Q: A phenylalanine sits on a helix of the target, among charged neighbours. What is this protein, and what faces it?

A: It is a DUF4936 family protein from Polynucleobacter, possibly a single domain, facing an 89-residue helical minibinder. All structures here are modelled, so every effect on binding is a prediction.

Q: These are the starting sequences.

Target: MTLYVYFKFFVSDHPMIAGSIREMQEQLLLEYPSLNCDLLKRPHADEEGRETWMEVYRGVASEPSQFIERLKELAFKNDLPQPRRNEIFISID

Binder: SEEDKERARRFLEALEELARREFRENNPYGISEEEFEDVLELIEELAEEYPDAGYEELLDELYEMAKGLPEDAQDFLFQVVYLAKRAIQ

This is the structural model for those sequences.
């Protein structure tokens, strides 16, 4: 199971965001040792100049709702851009 | 501190104003009027139950209270919180 979380924002409003997200992901790795994290973005901003970034989480274990709640809490406390949108995918096989 | 309590008060005022504006003008999560009233009640209760709270304590209590809301109402509230924080900077 893979969780994708994406959001749109002006980078100028959050100049340190990459570091903040990586620190949040490091904290999550301590709490969920089997977790695999990534941080991606669309190659180009939209017409308004907003970038779209995507967090990727794999190895969420058997309790995805507990992980999603913890992630939401950390995003809130780290003042990450809102709204954040979640999508869950599973392997076809 | 008194500065921290003043920030908390400004935050609560911004929160209510922005919640009403976002529901009226955007409603990005499509929440119902009933869900919106639940959000307003949460904001009012936060102010009543924690009148002397500092800013960070207020945010912690807001998060805990928000767990009682439906997911879309939580997301709406968290977006409004984000906007309110930026408005009082």
């Amino acid at each position: 199971m893979t969780l994708y979380v994406y959001f749109k924002f002006f980078v100028s409003d959050h100049p340190m965001i990459a570091g903040s997200i990586r620190e949040m992901q490091e904290q999550l790795l301590l709490e969920y040792p089997s977790l695999n994290c990534d941080l991606l973005k669309r190659p180009h901003a939209d017409e308004e100049g907003r970038e779209t970034w995507m967090e990727v989480y794999r190895g969420v274990a058997s309790e995805p709702s507990q992980f999603i709640e913890r992630l939401k809490e950390l995003a809130f406390k780290n003042d990450l851009p809102q709204p954040r949108r979640n999508e869950i995918f599973i392997s076809i096989d | 501190s008194e500065e921290d309590k003043e920030r908390a008060r400004r935050f609560l005022e911004a929160l209510e104003e922005l919640a009403r504006r976002e529901f009226r003008e955007n409603n990005p999560y499509g929440i119902s009027e009933e869900e919106f009233e639940d959000v307003l009640e949460l904001i009012e209760e936060l102010a009543e139950e924690y009148p002397d709270a500092g800013y960070e304590e207020l945010l912690d209590e807001l998060y805990e209270m928000a767990k009682g809301l439906p997911e879309d109402a939580q997301d709406f509230l968290f977006q409004v919180v984000y906007l309110a924080k930026r408005a009082i900077q």

That phenylalanine is the target's F76. Each step makes swaps in the baseline, the best binder so far. What about Y to W at position 63 and F to V at position 78?

A: The pair is predicted to be neutral, so the baseline stands. Both positions, on binder helices 3 and 4, keep touching target F76. Tryptophan also reaches target K72, while valine trades K72 for Q82, so the effects may cancel.

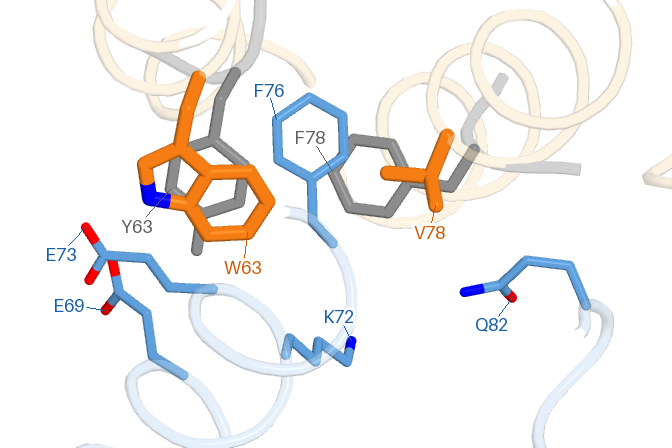
Y to W at 63 and F to V at 78 near target K72, E73 and F76, with old side chains gray, new ones orange and the target blue. The close-ups each come from a single predicted structure, whose polar contacts are dashed; some don't hold up in repeat predictions, and the text doesn't count them.

Q: And P to G at position 51, with F to L at position 78?

A: This is a predicted gain, and becomes the baseline. Loop position 51 makes no steady contact. Leucine lies against target K72 and F76 as phenylalanine did, and binder Y63 and Q74 now engage K72 too. The smaller side chain may let its neighbours settle, though neither swap is isolated.

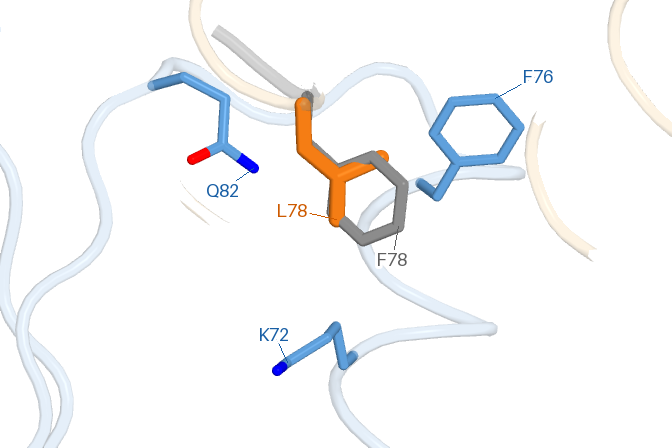
F to L at 78, with target K72, F76 and Q82.

Q: What of P to D at position 28, Y to N at 29 and Y to H at 63?

A: They score below the baseline. Loop position 29 gives up its packing against target P83. Histidine still meets target E73 and F76, but loses tyrosine's hydrogen bonds and K72 contact. Smaller polar residues probably cover these surfaces less well.

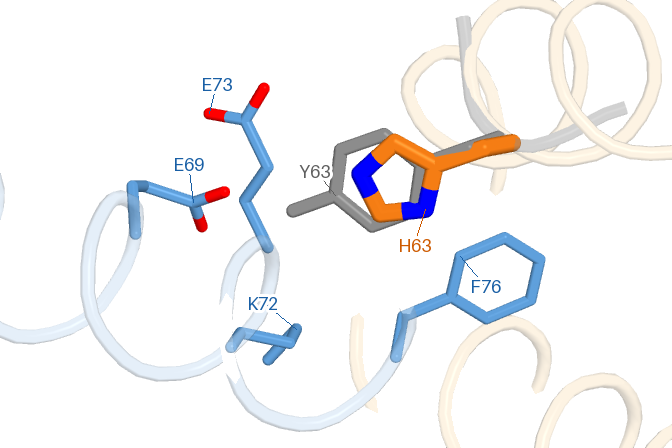
Y to H at 63, with target E69, K72, E73 and F76.

Q: How do Q to Y at position 79 and K to R at position 85 fare?

A: They are predicted to boost binding, and both stay. On helix 4, tyrosine takes over the contacts with target Q82 and P83, plausibly offering proline a better, flatter surface. Arginine keeps the salt bridge to target D79 and adds packing there, while binder R86 switches from target D13 to D79.

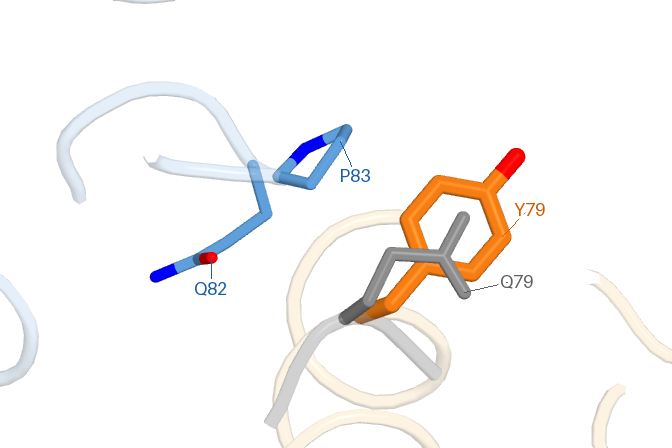
Q to Y at 79, with target Q82 and P83.

Q: Next, Q to E at position 74 and R to Y at position 85?

A: The result is a large predicted loss, with no reliable binding pose. In the baseline, position 74 hydrogen-bonds to target K72 and 85 pairs with target D79. Removing the positive charge at 85 is a plausible cause.

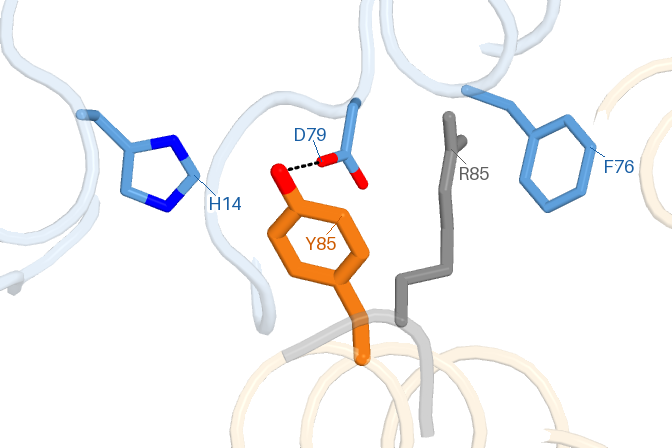
R to Y at 85, with target H14, F76 and D79.

Q: What about F to L at position 36 and Y to W at position 63?

A: This design scores above the baseline and replaces it. Position 36, on helix 2, has no steady contact. Tryptophan gives up tyrosine's hydrogen bonds but spans target E69, K72, E73 and F76. Its broad ring may suit the carbon stretches of those charged side chains, although it brought no predicted gain alongside valine at 78.

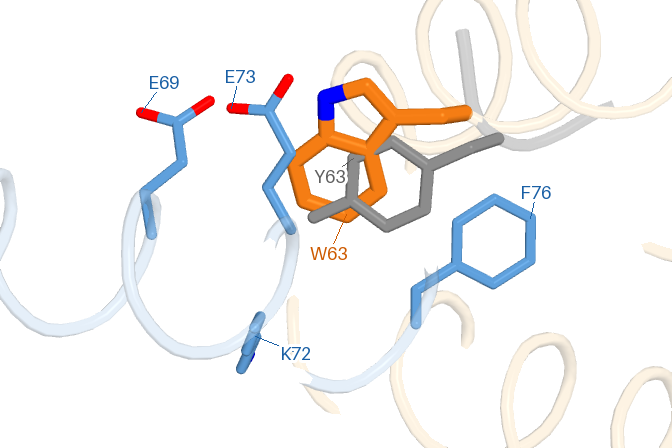
Y to W at 63, with target E69, K72, E73 and F76.

Q: And L to A at position 78, with Y to W at position 79?

A: Together they are predicted to be deleterious. Tryptophan keeps the contacts with target Q82 and P83, but alanine no longer reaches target F76, probably leaving a gap beside the ring.

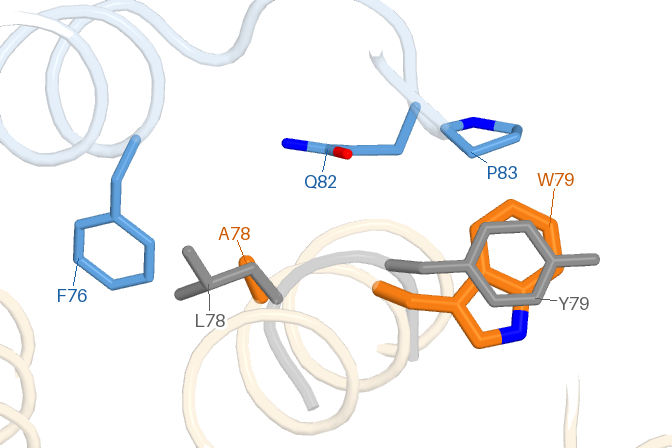
L to A at 78 and Y to W at 79, with target F76, Q82 and P83.

Q: How about P to S at position 28 and Y to F at position 29?

A: They score level with the baseline, which stays. Hydrogen bonds to target R85 and the R84 backbone disappear, but phenylalanine still rests on target P83. The ring seems to matter more than those bonds.

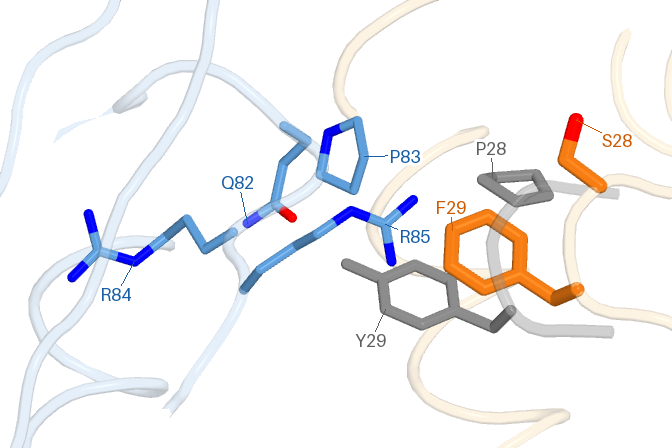
P to S at 28 and Y to F at 29, with target P83, R84 and R85.

Q: What follows from Q to K at position 74 and D to W at position 75?

A: They are predicted to diminish binding sharply. Both original residues made polar contacts with target K72. Tryptophan replaces a salt bridge with mere packing, and the new lysine, though paired with target E69, puts a like charge beside K72.

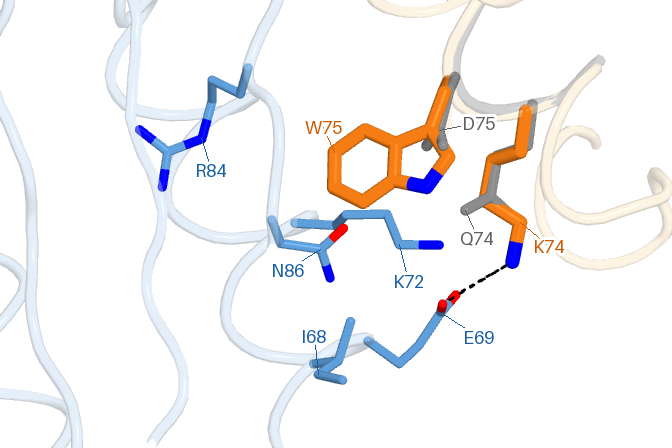
Q to K at 74 and D to W at 75, with target E69 and K72.

Q: And E to A at position 3, A to L at 53 and K to L at 67?

A: The trio is predicted to be beneficial and is carried forward. Positions 3 and 53 make no steady contact. On helix 3, lysine only grazed target E69, whereas leucine packs against it as binder W63 lets go. That may help, but the contacts don't settle the cause.

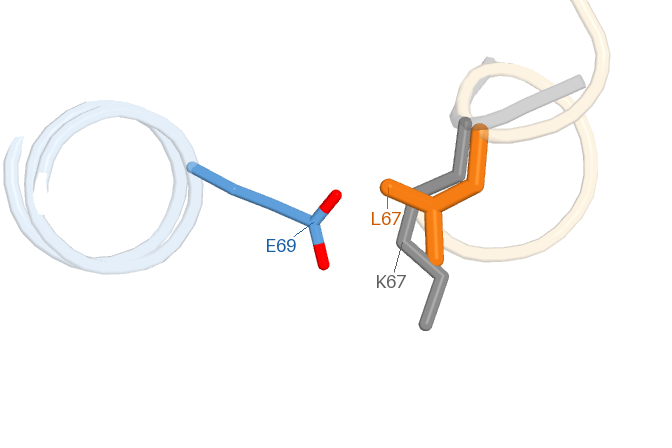
K to L at 67, with target E69.

Q: What about P to E at position 28 and Y to Q at position 82?

A: These score far below the baseline. Glutamate gains a salt bridge to target R85, but tyrosine had hydrogen-bonded to target H14 and nestled among H14, L80, P81 and Q82. Glutamine keeps only the last two, apparently underfilling the site.

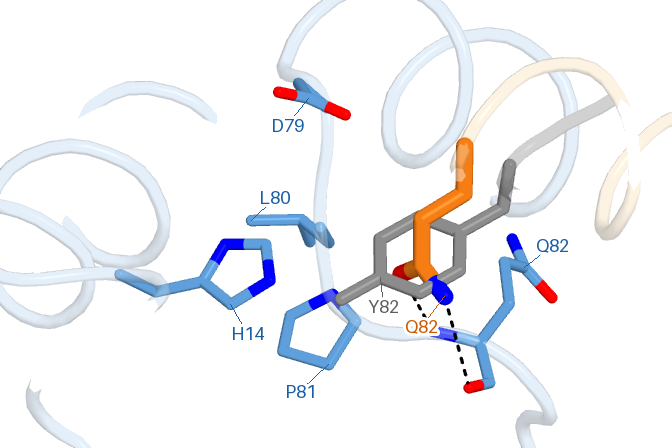
Y to Q at 82, with target H14, L80, P81 and Q82.

Q: And E to A at position 41, with P to S at position 70?

A: Little change is predicted, and neither is kept. These helix 2 and loop positions have no steady hold on the target before or after.

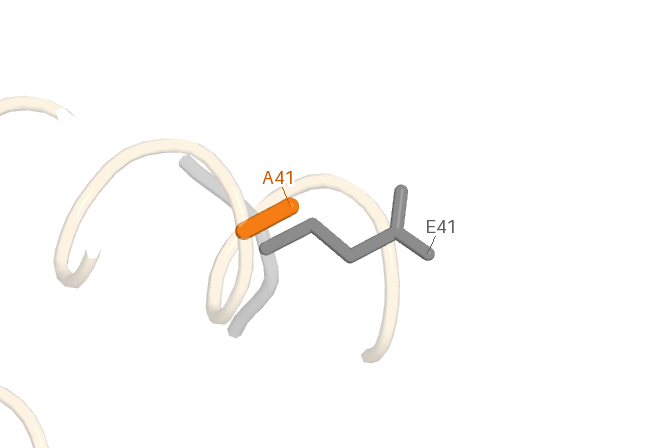
E to A at 41, with no target residue near enough to draw.

Q: How do E to K at position 61 and R to K at position 85 compare?

A: They are predicted to be neutral, leaving the baseline in place. Position 61 makes no steady contact. Lysine at 85 loses arginine's packing and its bond to the target's F76 backbone, but retains the salt bridge to D79, suggesting that charge matters most.

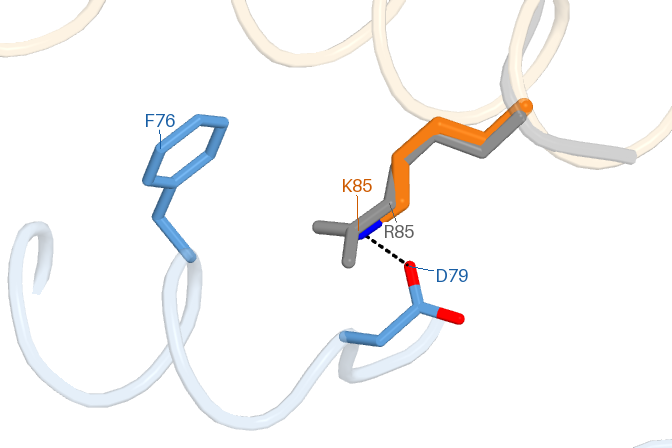
R to K at 85, with target F76 and D79.

Q: What of V to K at position 81 and Y to W at position 82?

A: A large predicted loss follows, and the pose becomes uncertain. Valine had packed against target F76, where a charge probably fits poorly. Tryptophan also lacks the hydroxyl tyrosine offers target H14. Either swap could be responsible.

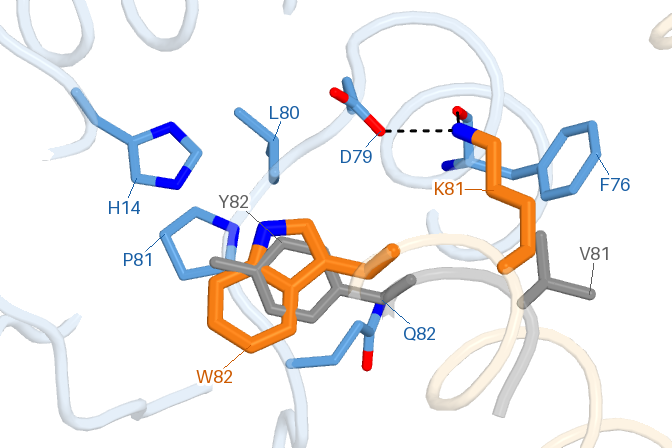
V to K at 81 and Y to W at 82, with target H14, F76 and P81.

Q: And E to W at position 71, with Y to Q at position 82?

A: The pair is predicted to be strongly deleterious. Position 71 exchanges its salt bridge with target K72 for packing on S65 and I68. Glutamine bonds to the target's backbone but again loses H14. Every variant lacking binder Y82 scores far lower, which points to that tyrosine without isolating it.

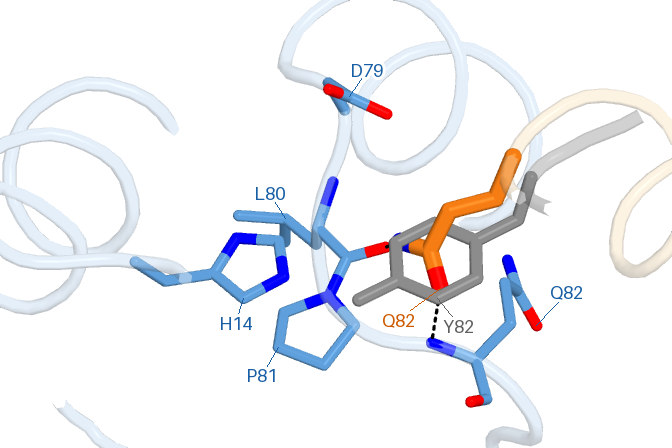
Y to Q at 82, with target H14, L80, P81 and Q82.

Q: What about L to A at position 59 and L to M at position 62?

A: They are predicted to diminish binding greatly. Both helix 3 positions still touch target F76, so the contacts alone don't explain it. The leucines may provide a snugger fit or support the binder's fold.

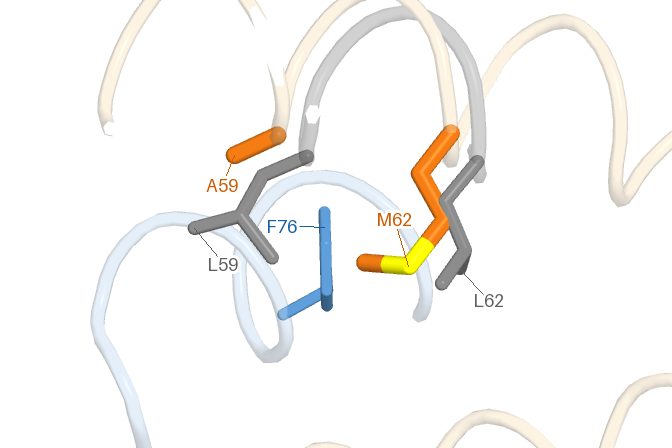
L to A at 59 and L to M at 62, with target F76.

Q: How about W to Y at position 63 and R to K at position 85?

A: This scores well below the baseline, a large drop. Tyrosine keeps target E73 and F76 but loses K72, and binder L62, L67 and E71 lose their contacts. Lysine still pairs with target D79 and was tolerated earlier, so suspicion falls on position 63 or the combination.

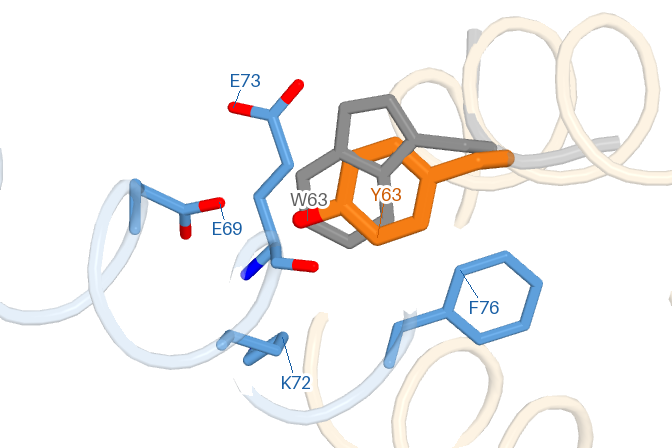
W to Y at 63, with target E69, K72, E73 and F76.

Q: And Y to V at position 29, D to N at 75 and R to S at 85?

A: The predicted loss is large, and no dependable pose emerges. The swaps remove the ring on target P83 and the charges pairing with target K72 and D79, so the blame cannot be divided.

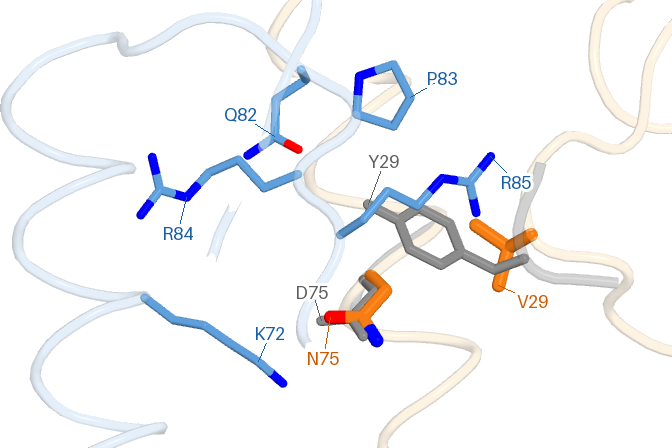
Y to V at 29 and D to N at 75, overlaid on the earlier pose, with target K72 and P83.

Q: Which design comes out best?

A: The baseline set by the swaps at 3, 53 and 67. It also carries L36, G51, W63, L78, Y79 and R85, and scores far above the start, with a confidently predicted interface.

Final binder: SEADKERARRFLEALEELARREFRENNPYGISEEELEDVLELIEELAEEYGDLGYEELLDELWEMALGLPEDAQDFLLYVVYLARRAIQ

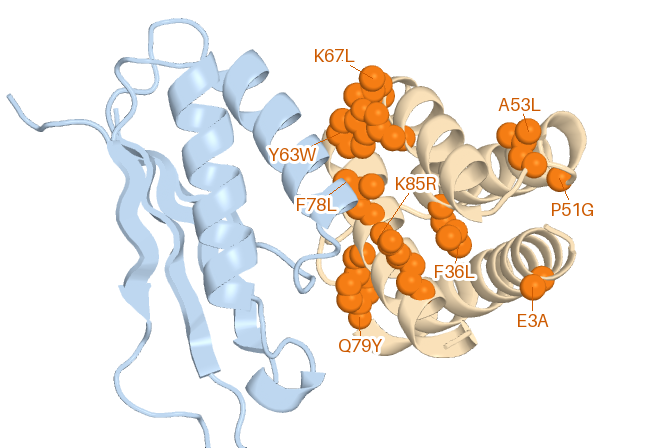
The final complex, with the target pale blue, the binder pale orange and changed side chains as orange spheres.

Q: What does this target want from a binder?

A: The predictions favor a nonpolar cradle for target F76, built from binder L59, L62, W63, L78 and V81. They favor tyrosine at 82 beside target H14, and aromatic rings at 29 and 79 against target P83. Target K72 suits the binder's acidic E71 and D75 and polar Q74, while target D79 suits a positive residue at 85, supported by binder R86. Since swaps came in groups, individual roles remain inferences. The models argue against cutting the cradle's leucines down to alanine or adding charge there, replacing binder Y82, putting a positive charge beside target K72, and removing the one at binder position 85.